Mutations in a minibinder against an Umbelopsis mitochondrial import inner membrane translocase subunit

Target sequence: MSQQPQFSEQEQRELASFLEAENAKARIQQTVHTLTDTCWDKCISKVNNKLDRSEEACLSNCVERFLDTSLFIVKRLEDLRNSAV

Starting binder sequence: PPPPPLSPEELELLRLIKRAFARKMRGYSEDDVDRVLDIIFRAFGRMLSPPEAREIREEALAAHRAPP

Predicted structure:
């Protein structure tokens, strides 16, 4: 009866932690696409395929602001990983 | 003192961001792409650990020195 595809209590916790981490990775990918698109659209107005210094500075500031949020999400993942252990 | 190494989650985030911007920059010069990639790396406030940085540098030098 215990041979149905039920995992032990420890294995169930490990599976839940794995699924939570996989979900958070998907959110990170979505955040990356949002960050990239947002910063690009905000900072790049020309279609000349040449990066000037003002665009470069704009990207630097934009990326730093979004990374603070993204690193918070990454820290959340690290905390969840440590809690599961 | 050298910065601490990036966690696996931070390394993945860095790789994903670098790839996404490189795709946006199709048609730009490699120098422009390198500048954006440097911006992204600096925005993490960290550098790769010395062994990782050395490995990446050595791979690039080997490819650059390969016979034509």
């Amino acid at each position: 009866m215990s041979q149905q595809p039920q995992f032990s209590e420890q294995e169930q916790r490990e599976l839940a932690s794995f699924l939570e981490a996989e979900n958070a990775k998907a959110r990170i990918q979505q955040t990356v696409h949002t960050l990239t698109d947002t910063c690009w659209d905000k900072c790049i107005s020309k279609v000349n395929n040449k990066l000037d210094r003002s665009e470069e500075a704009c990207l630097s500031n934009c990326v730093e602001r979004f990374l603070d949020t993204s690193l918070f999400i990454v820290k959340r993942l690290e905390d969840l990983r440590n809690s599961a252990v | 003192p050298p910065p601490p190494p990036l966690s696996p989650e931070e390394l993945e985030l860095l790789r994903l961001i670098k790839r996404a911007f490189a795709r946006k920059m199709r048609g730009y010069s490699e120098d422009d792409v390198d500048r954006v990639l440097d911006i992204i790396f600096r925005a993490f406030g960290r550098m790769l650990s010395p062994p990782e940085a050395r490995e990446i540098r050595e791979e690039a030098l080997a490819a650059h020195r390969a016979p034509p």

The target site is largely helical, with hydrophobic residues such as Val32, Leu35, Trp40, Val63 and Leu67, acidic Asp37 and Glu56, and a loop containing Asn49, Lys50 and Leu51. The 68-residue binder meets it with two helices and their connecting loop.

All structures and outcomes here are model predictions, plausible but untested by experiment. Each step is compared with the reference, the best design so far. Mutations are always in the binder, and target residues are identified as such.

Step 1. Ile17→Ala, Lys24→Thr, Tyr28→Leu and Phe44→Leu alter both helices and the loop. Ile17 touches target Val32, Lys24 forms a salt bridge with target Asp37, Tyr28 lies against target Trp40 and Asn49 to Leu51, and Phe44 meets target Leu67 and Leu71. Predicted binding is greatly reduced, and no reliable complex emerges. Smaller side chains probably sacrifice packing as well as the charge pair.

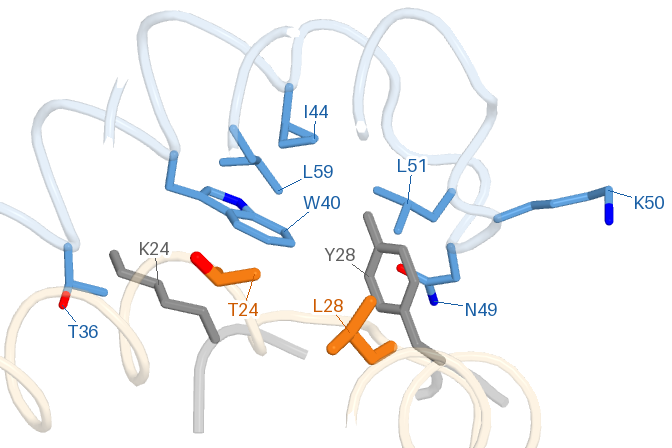
Lys24→Thr and Tyr28→Leu overlaid on the reference pose near target Thr36, Trp40 and Leu51, with old side chains gray, new ones orange and target residues blue. In every panel, a dashed line is a polar contact in that particular model; the discussion ignores those that don't recur across predictions.

Step 2. Glu10→Lys, Tyr28→Gln and Asp32→Trp are combined. Glu10, in the first helix, touches target Val74 near the like-charged Glu78, while Asp32, in the second, hydrogen-bonds to the backbone of target Leu51 alongside the binder's Tyr28. The calculation strongly disfavors the variant and leaves its placement uncertain. Losing the ring and the hydrogen-bond acceptor may outweigh any relief of charge repulsion.

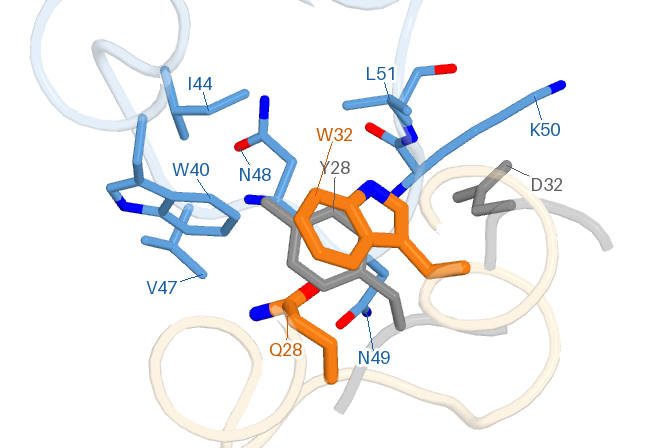
Tyr28→Gln and Asp32→Trp beside target Trp40, Asn49, Lys50 and Leu51.

Step 3. Ile17→Trp, Met25→Glu, Tyr28→Thr and Asp32→Tyr replace residues touching target Val32, Trp40 and the target loop, with Met25 resting on that tryptophan. Predicted binding is sharply reduced, without a dependable pose. Glutamate and threonine likely cover a broad aromatic surface poorly.

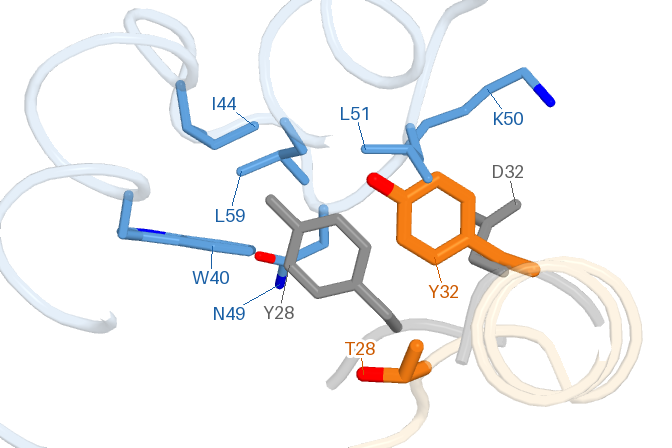
Asp32→Tyr and Tyr28→Thr overlaid on the reference pose near target Trp40 and Leu51.

Step 4. Glu9→Arg and Ala20→Leu both lie in the first helix. Glu9 touches target Leu77 and pairs with target Arg81, though close to Glu78; Ala20 sits against target Thr36. The pair is heavily disfavored by the calculation, and docking is unresolved. Arg9 could repel target Arg81, or leucine could be too large for the space.

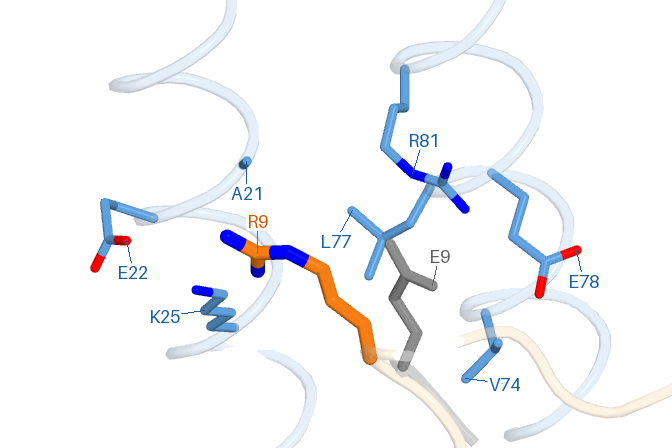
Glu9→Arg overlaid on the reference pose near target Leu77, Glu78 and Arg81.

Step 5. Leu13→Phe, Leu16→Val, Ala20→Glu and Tyr28→Val change residues that contact target Ser70, Val32, Thr36 and Trp40, respectively. Predicted binding is much reduced, and the model cannot place the binder with confidence. Crowding at position 20 and loss of the Tyr28 ring are plausible causes, but the mutations cannot be judged separately.

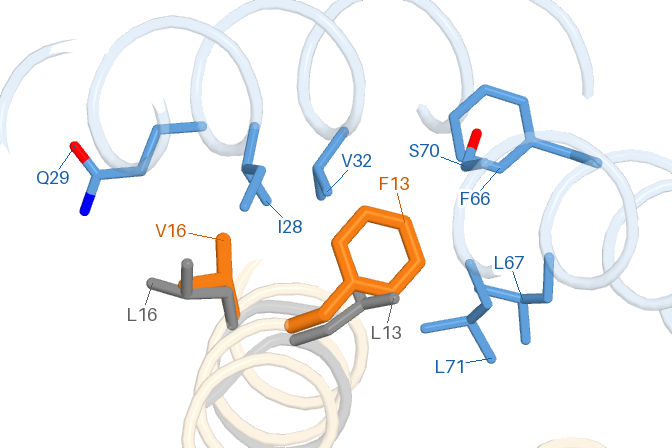
Leu13→Phe and Leu16→Val near target Ile28, Val32, Leu67 and Ser70.

Step 6. Leu13→Met and Leu16→Ile, facing target Ser70 and Val32, accompany Lys24→Glu and Tyr28→Met, both on target Trp40. The calculation disfavors this set by a wide margin and finds no trustworthy pose. Charge reversal at position 24 would turn attraction to target Asp37 into repulsion.

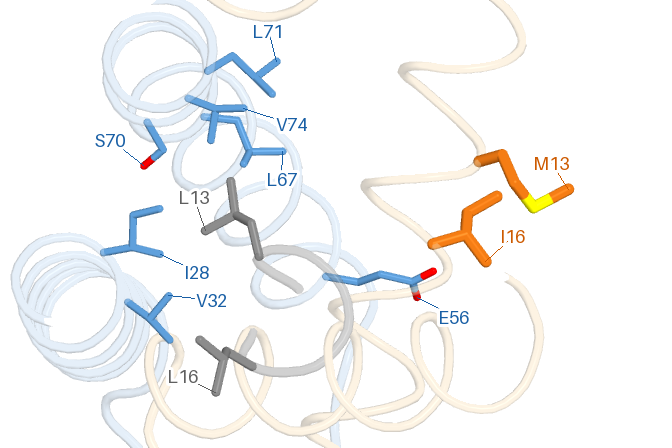
Leu13→Met and Leu16→Ile overlaid on the reference pose near target Val32, Leu67 and Ser70.

Step 7. Leu13→Met, Ala20→Val and Tyr28→Lys alter the contacts with target Ser70, Thr36 and the Trp40 region. Predicted binding is again greatly reduced, with no well-defined complex. Branched valine may crowd target Thr36, and flexible lysine is probably a poor substitute for a flat ring.

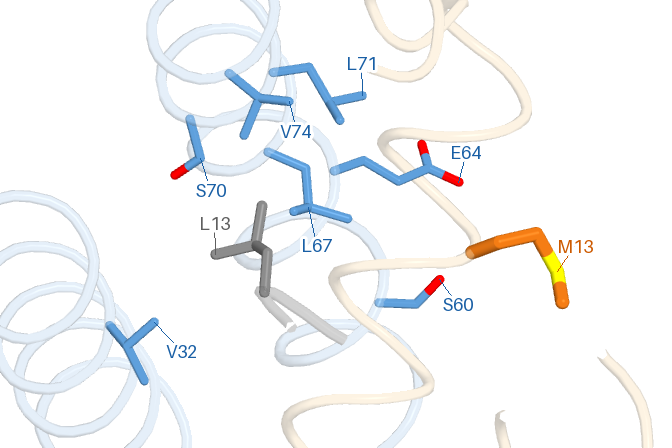
Leu13→Met overlaid on the reference pose near target Leu67, Ser70 and Val74.

Step 8. Leu16→Met, at target Val32, joins Arg35→Tyr and Ala43→Tyr in the second helix. Arg35 forms a salt bridge with target Glu56, and Ala43 touches target Leu67. The variant is strongly disfavored by the calculation and lacks a credible binding mode. Tyrosine cannot supply the positive charge at position 35 and may not fit at 43.

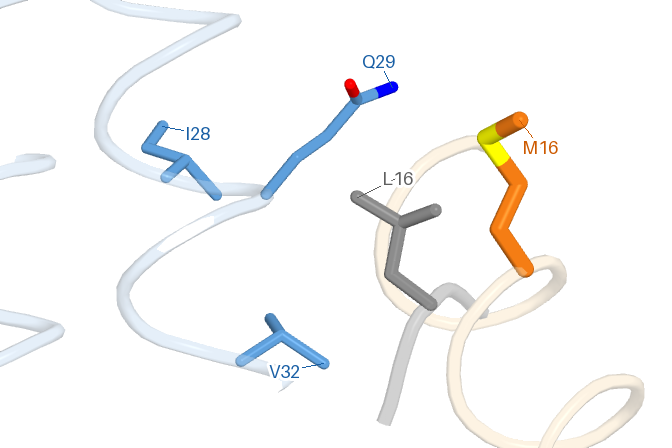
Leu16→Met overlaid on the reference pose near target Ile28, Gln29 and Val32.

Step 9. Glu10→Leu removes an acid lying by target Val74 and Glu78, and Leu16→Ile reshapes a contact with target Val32. Predicted binding is reduced. Ile16 still touches that valine, but Leu10 finds no lasting partner and binder Phe44 loses target Leu71. Removing the like charge apparently does not compensate for the poorer packing.

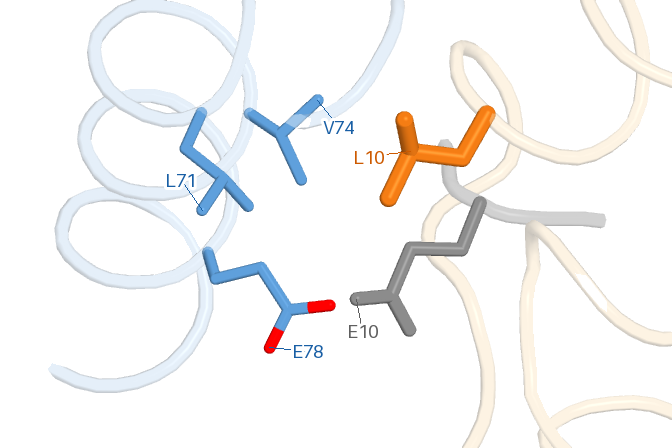
Glu10→Leu near target Leu71, Val74 and Glu78.

Step 10. Arg35→Lys changes the partner of target Glu56, while Met47→Ala shortens a loop residue with no consistent target contact. The calculation favors the pair, which becomes the reference. Lys35 keeps the salt bridge and also lies against target Leu51; Ala47 stays off the interface, and Phe44 loses target Leu71. Lysine's charged tip and nonpolar stem may suit these neighbors, although its effect is not isolated.

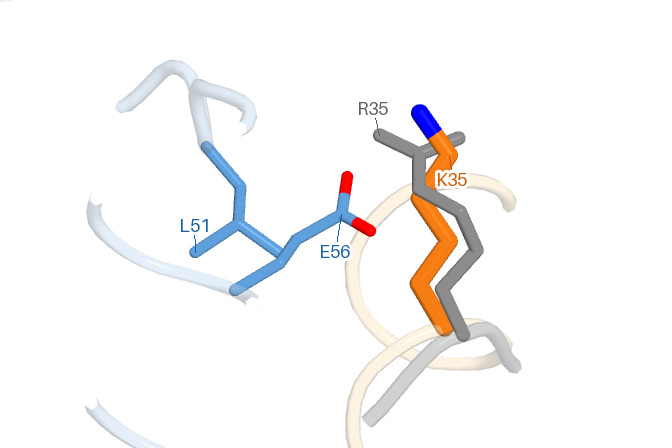
Arg35→Lys beside target Leu51 and Glu56.

Step 11. Leu16→Met, Phe21→Ile, Tyr28→Asn and Ile39→His are made together. Leu16 and Tyr28 retain their original partners, Phe21 contacts target Thr36, Trp40 and Val63, and Ile39 contacts target Glu56 and Ser60. Predicted binding is markedly reduced, and the pose is uncertain. Removing both aromatic rings around target Trp40 probably strips central packing.

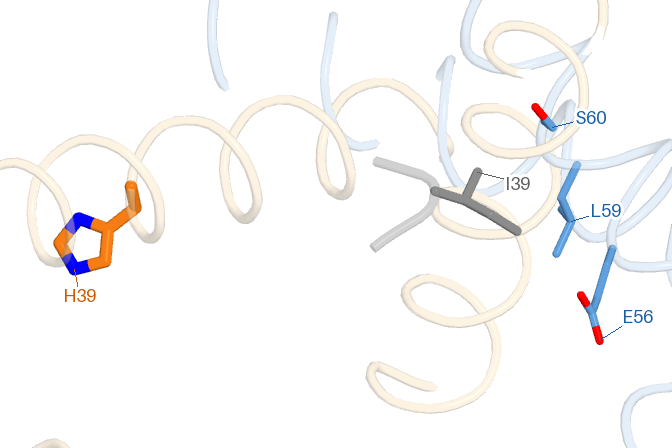
Ile39→His overlaid on the reference pose near target Glu56, Leu59 and Ser60.

Step 12. Ile17→Leu and Phe21→His affect packing on target Val32, Leu35, Trp40 and Val63. With them come Arg26→His, at a residue grazing target Asn49, and Asp32→Val, at the hydrogen bond to target Leu51. The calculation heavily disfavors the result and settles on no firm complex. Histidine may be too polar at position 21, and valine's side chain cannot hydrogen-bond.

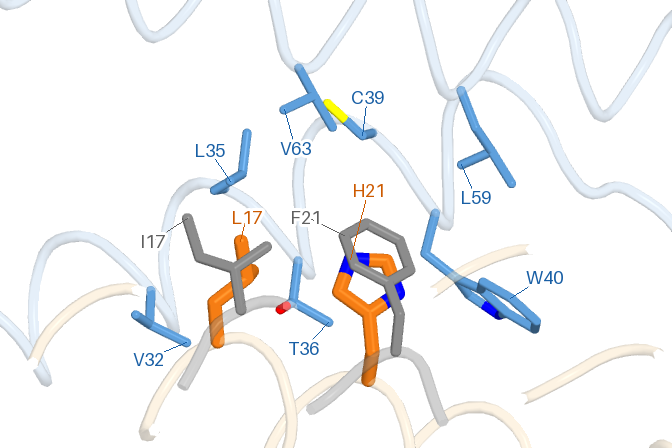
Phe21→His and Ile17→Leu near target Val32, Leu35, Trp40 and Val63.

Step 13. Ile17→Val, Lys24→Phe, Ala43→Leu and Phe44→Trp replace residues now contacting target Val32 and Leu35, Asp37, Glu64, and Leu67, respectively. Predicted binding is greatly reduced, with no reliable placement. The salt bridge at position 24 is forfeited, and added bulk may hold the second helix away.

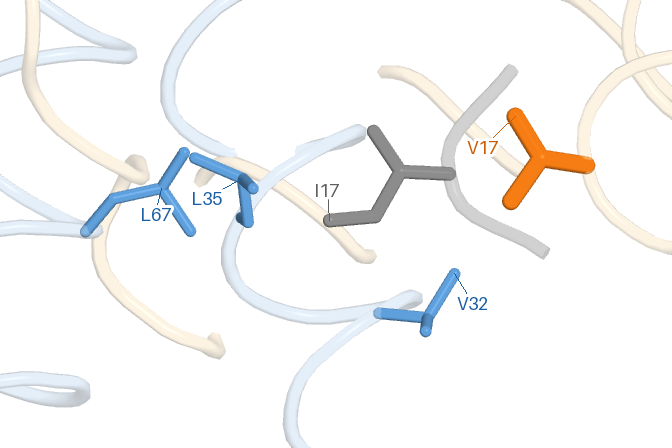
Ile17→Val overlaid on the reference pose near target Val32, Leu35 and Leu67.

Step 14. Ser7→Thr, Leu13→Phe, Lys18→Ala and Ile40→Val are introduced. In the reference, Leu13 only brushes target Ile28, Thr31, Val32 and Leu67, and the others make no persistent contact. Predicted binding is improved, and all four are carried forward. Phe13 rests against those same residues plus target Ser70 and Val74, Thr7 hydrogen-bonds to target Glu78, and Ala18 and Val40 remain uninvolved. The ring plausibly fills a loosely occupied hydrophobic patch, suggesting that its companion mutations caused the loss in step 5.

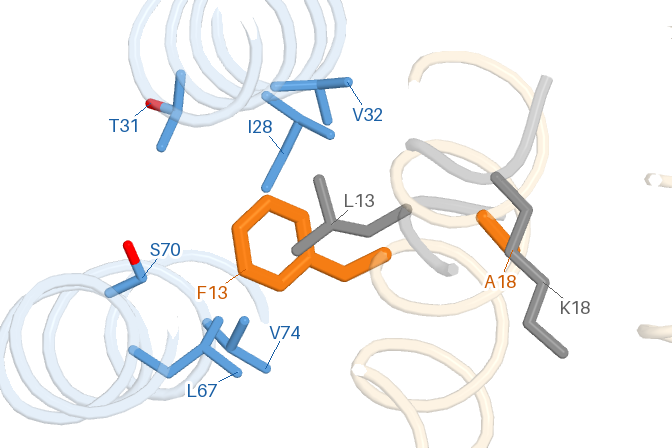
Leu13→Phe and Lys18→Ala, shown with target Ile28, Thr31, Val32, Leu67, Ser70 and Val74.

Step 15. Pro1→Gly, at the N-terminus, and Asp34→Ile and Leu37→Ala, in the second helix, change residues without stable target contacts. The set is favored by the calculation and becomes the reference. The new residues also stay clear of the target, but Phe21 gains target Leu59 and Ala43 gains target Val63. The helices may seat slightly differently; no direct contact explains the gain.

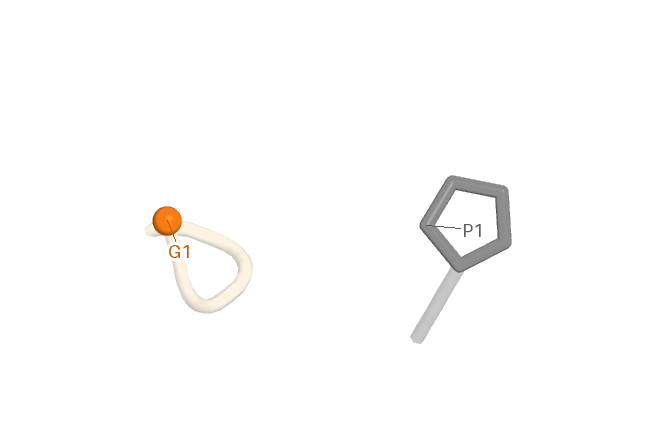
Pro1→Gly, with the previous binder overlaid on the new pose and no target residue close enough to draw.

Step 16. Gly27→His, Asp32→Phe and Ile39→Asn are combined. Gly27 skims target Asn49, Asp32 hydrogen-bonds to target Leu51, and Ile39 touches target Glu56, Leu59 and Ser60. Predicted binding is steeply reduced, leaving the complex ill-defined. As with the other replacements at positions 32 and 39, loss of the carboxylate and of aliphatic packing could be responsible.

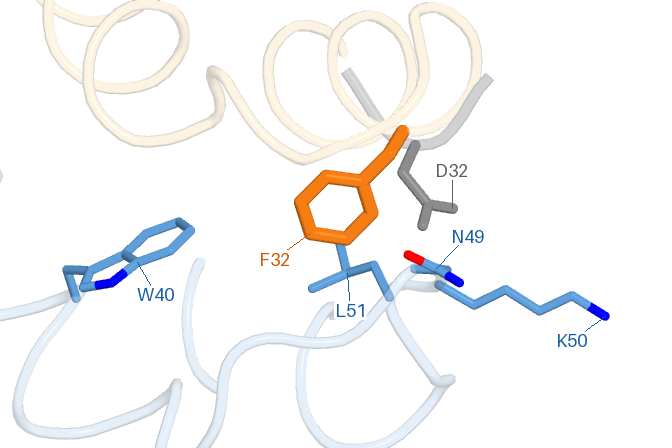
Asp32→Phe near target Trp40, Asn49, Lys50 and Leu51.

Step 17. Ile17→Trp, Phe21→Trp and Gly27→Ala enlarge three residues. Ile17 contacts target Val32 and Leu35, Phe21 sits among target Leu35, Thr36, Cys39, Trp40, Leu59 and Val63, and Gly27 is near target Asn49. The calculation strongly disfavors the variant. Trp17 additionally reaches target Val63, but Trp21 loses Leu35 and Trp40, and Ala27 makes only glancing contact. Binder Tyr28 gains target Leu51, Ile39 trades target Glu56 for Val63, and Ala43 loses target Glu64. The two indoles probably overfill the core and shift the binder.

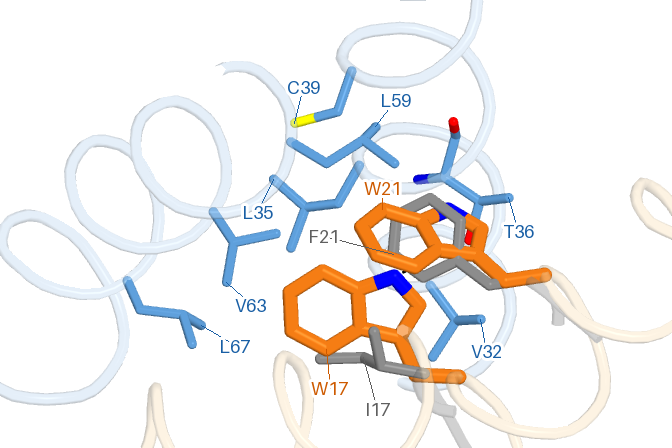
Phe21→Trp and Ile17→Trp among target Val32, Leu35, Cys39, Leu59 and Val63.

Step 18. Arg19→Glu, Phe41→Ala, Phe44→Arg and Glu58→Arg are applied; only Phe44 regularly touches the target, at Leu67 and Leu71. Predicted binding is essentially unchanged, and the reference is retained. Arg44 keeps target Leu71 alone, the other new residues remain uninvolved, and Ala43 loses target Glu64. An aromatic ring seems dispensable at this edge.

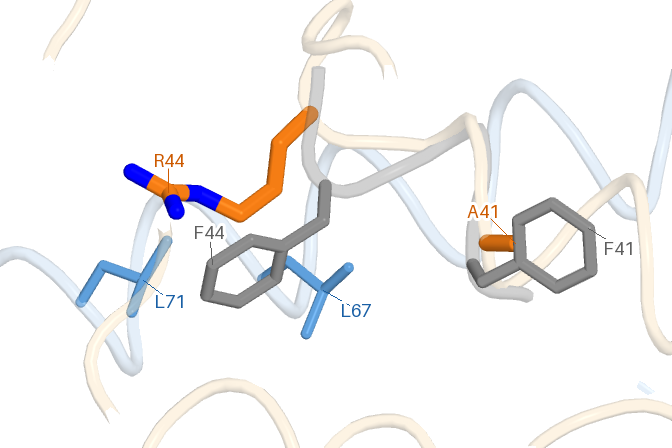
Phe44→Arg and Phe41→Ala, shown with target Leu67 and Leu71.

The best design is that of step 15, which accumulates the mutations of steps 10, 14 and 15. Its interface is confidently modelled, and its predicted binding is greatly improved over the start.

Final binder sequence: GPPPPLTPEELEFLRLIARAFARKMRGYSEDDVIKVADIVFRAFGRALSPPEAREIREEALAAHRAPP

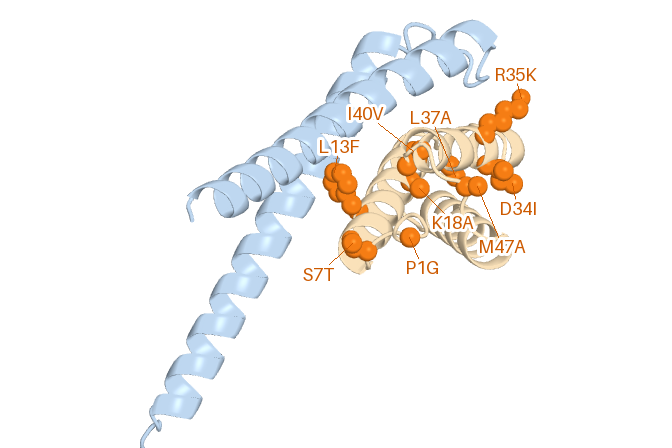
The final complex, with the target pale blue, the binder pale orange and side chains that differ from the start as orange spheres.

The predictions favor a closely fitted hydrophobic core: Phe13 against target Ile28, Thr31, Val32 and Leu67, Leu16 and Ile17 against target Val32, and Phe21 between target Leu35, Trp40 and Val63. Met25 and Tyr28 cover target Trp40, and aliphatic Ile39 meets target Leu59. Around this core they favor positive charges at positions 24 and 35, paired with target Asp37 and Glu56, and Asp32 as a hydrogen-bond acceptor for the backbone of target Leu51. Position 44 appears more permissive.

They argue against enlarging Ala20 or Ala43, placing tryptophan at positions 17 and 21, making position 39 polar, removing those salt bridges, or replacing Tyr28 or Asp32. Because every step combines mutations, these preferences are inferred from recurring patterns and modelled contacts.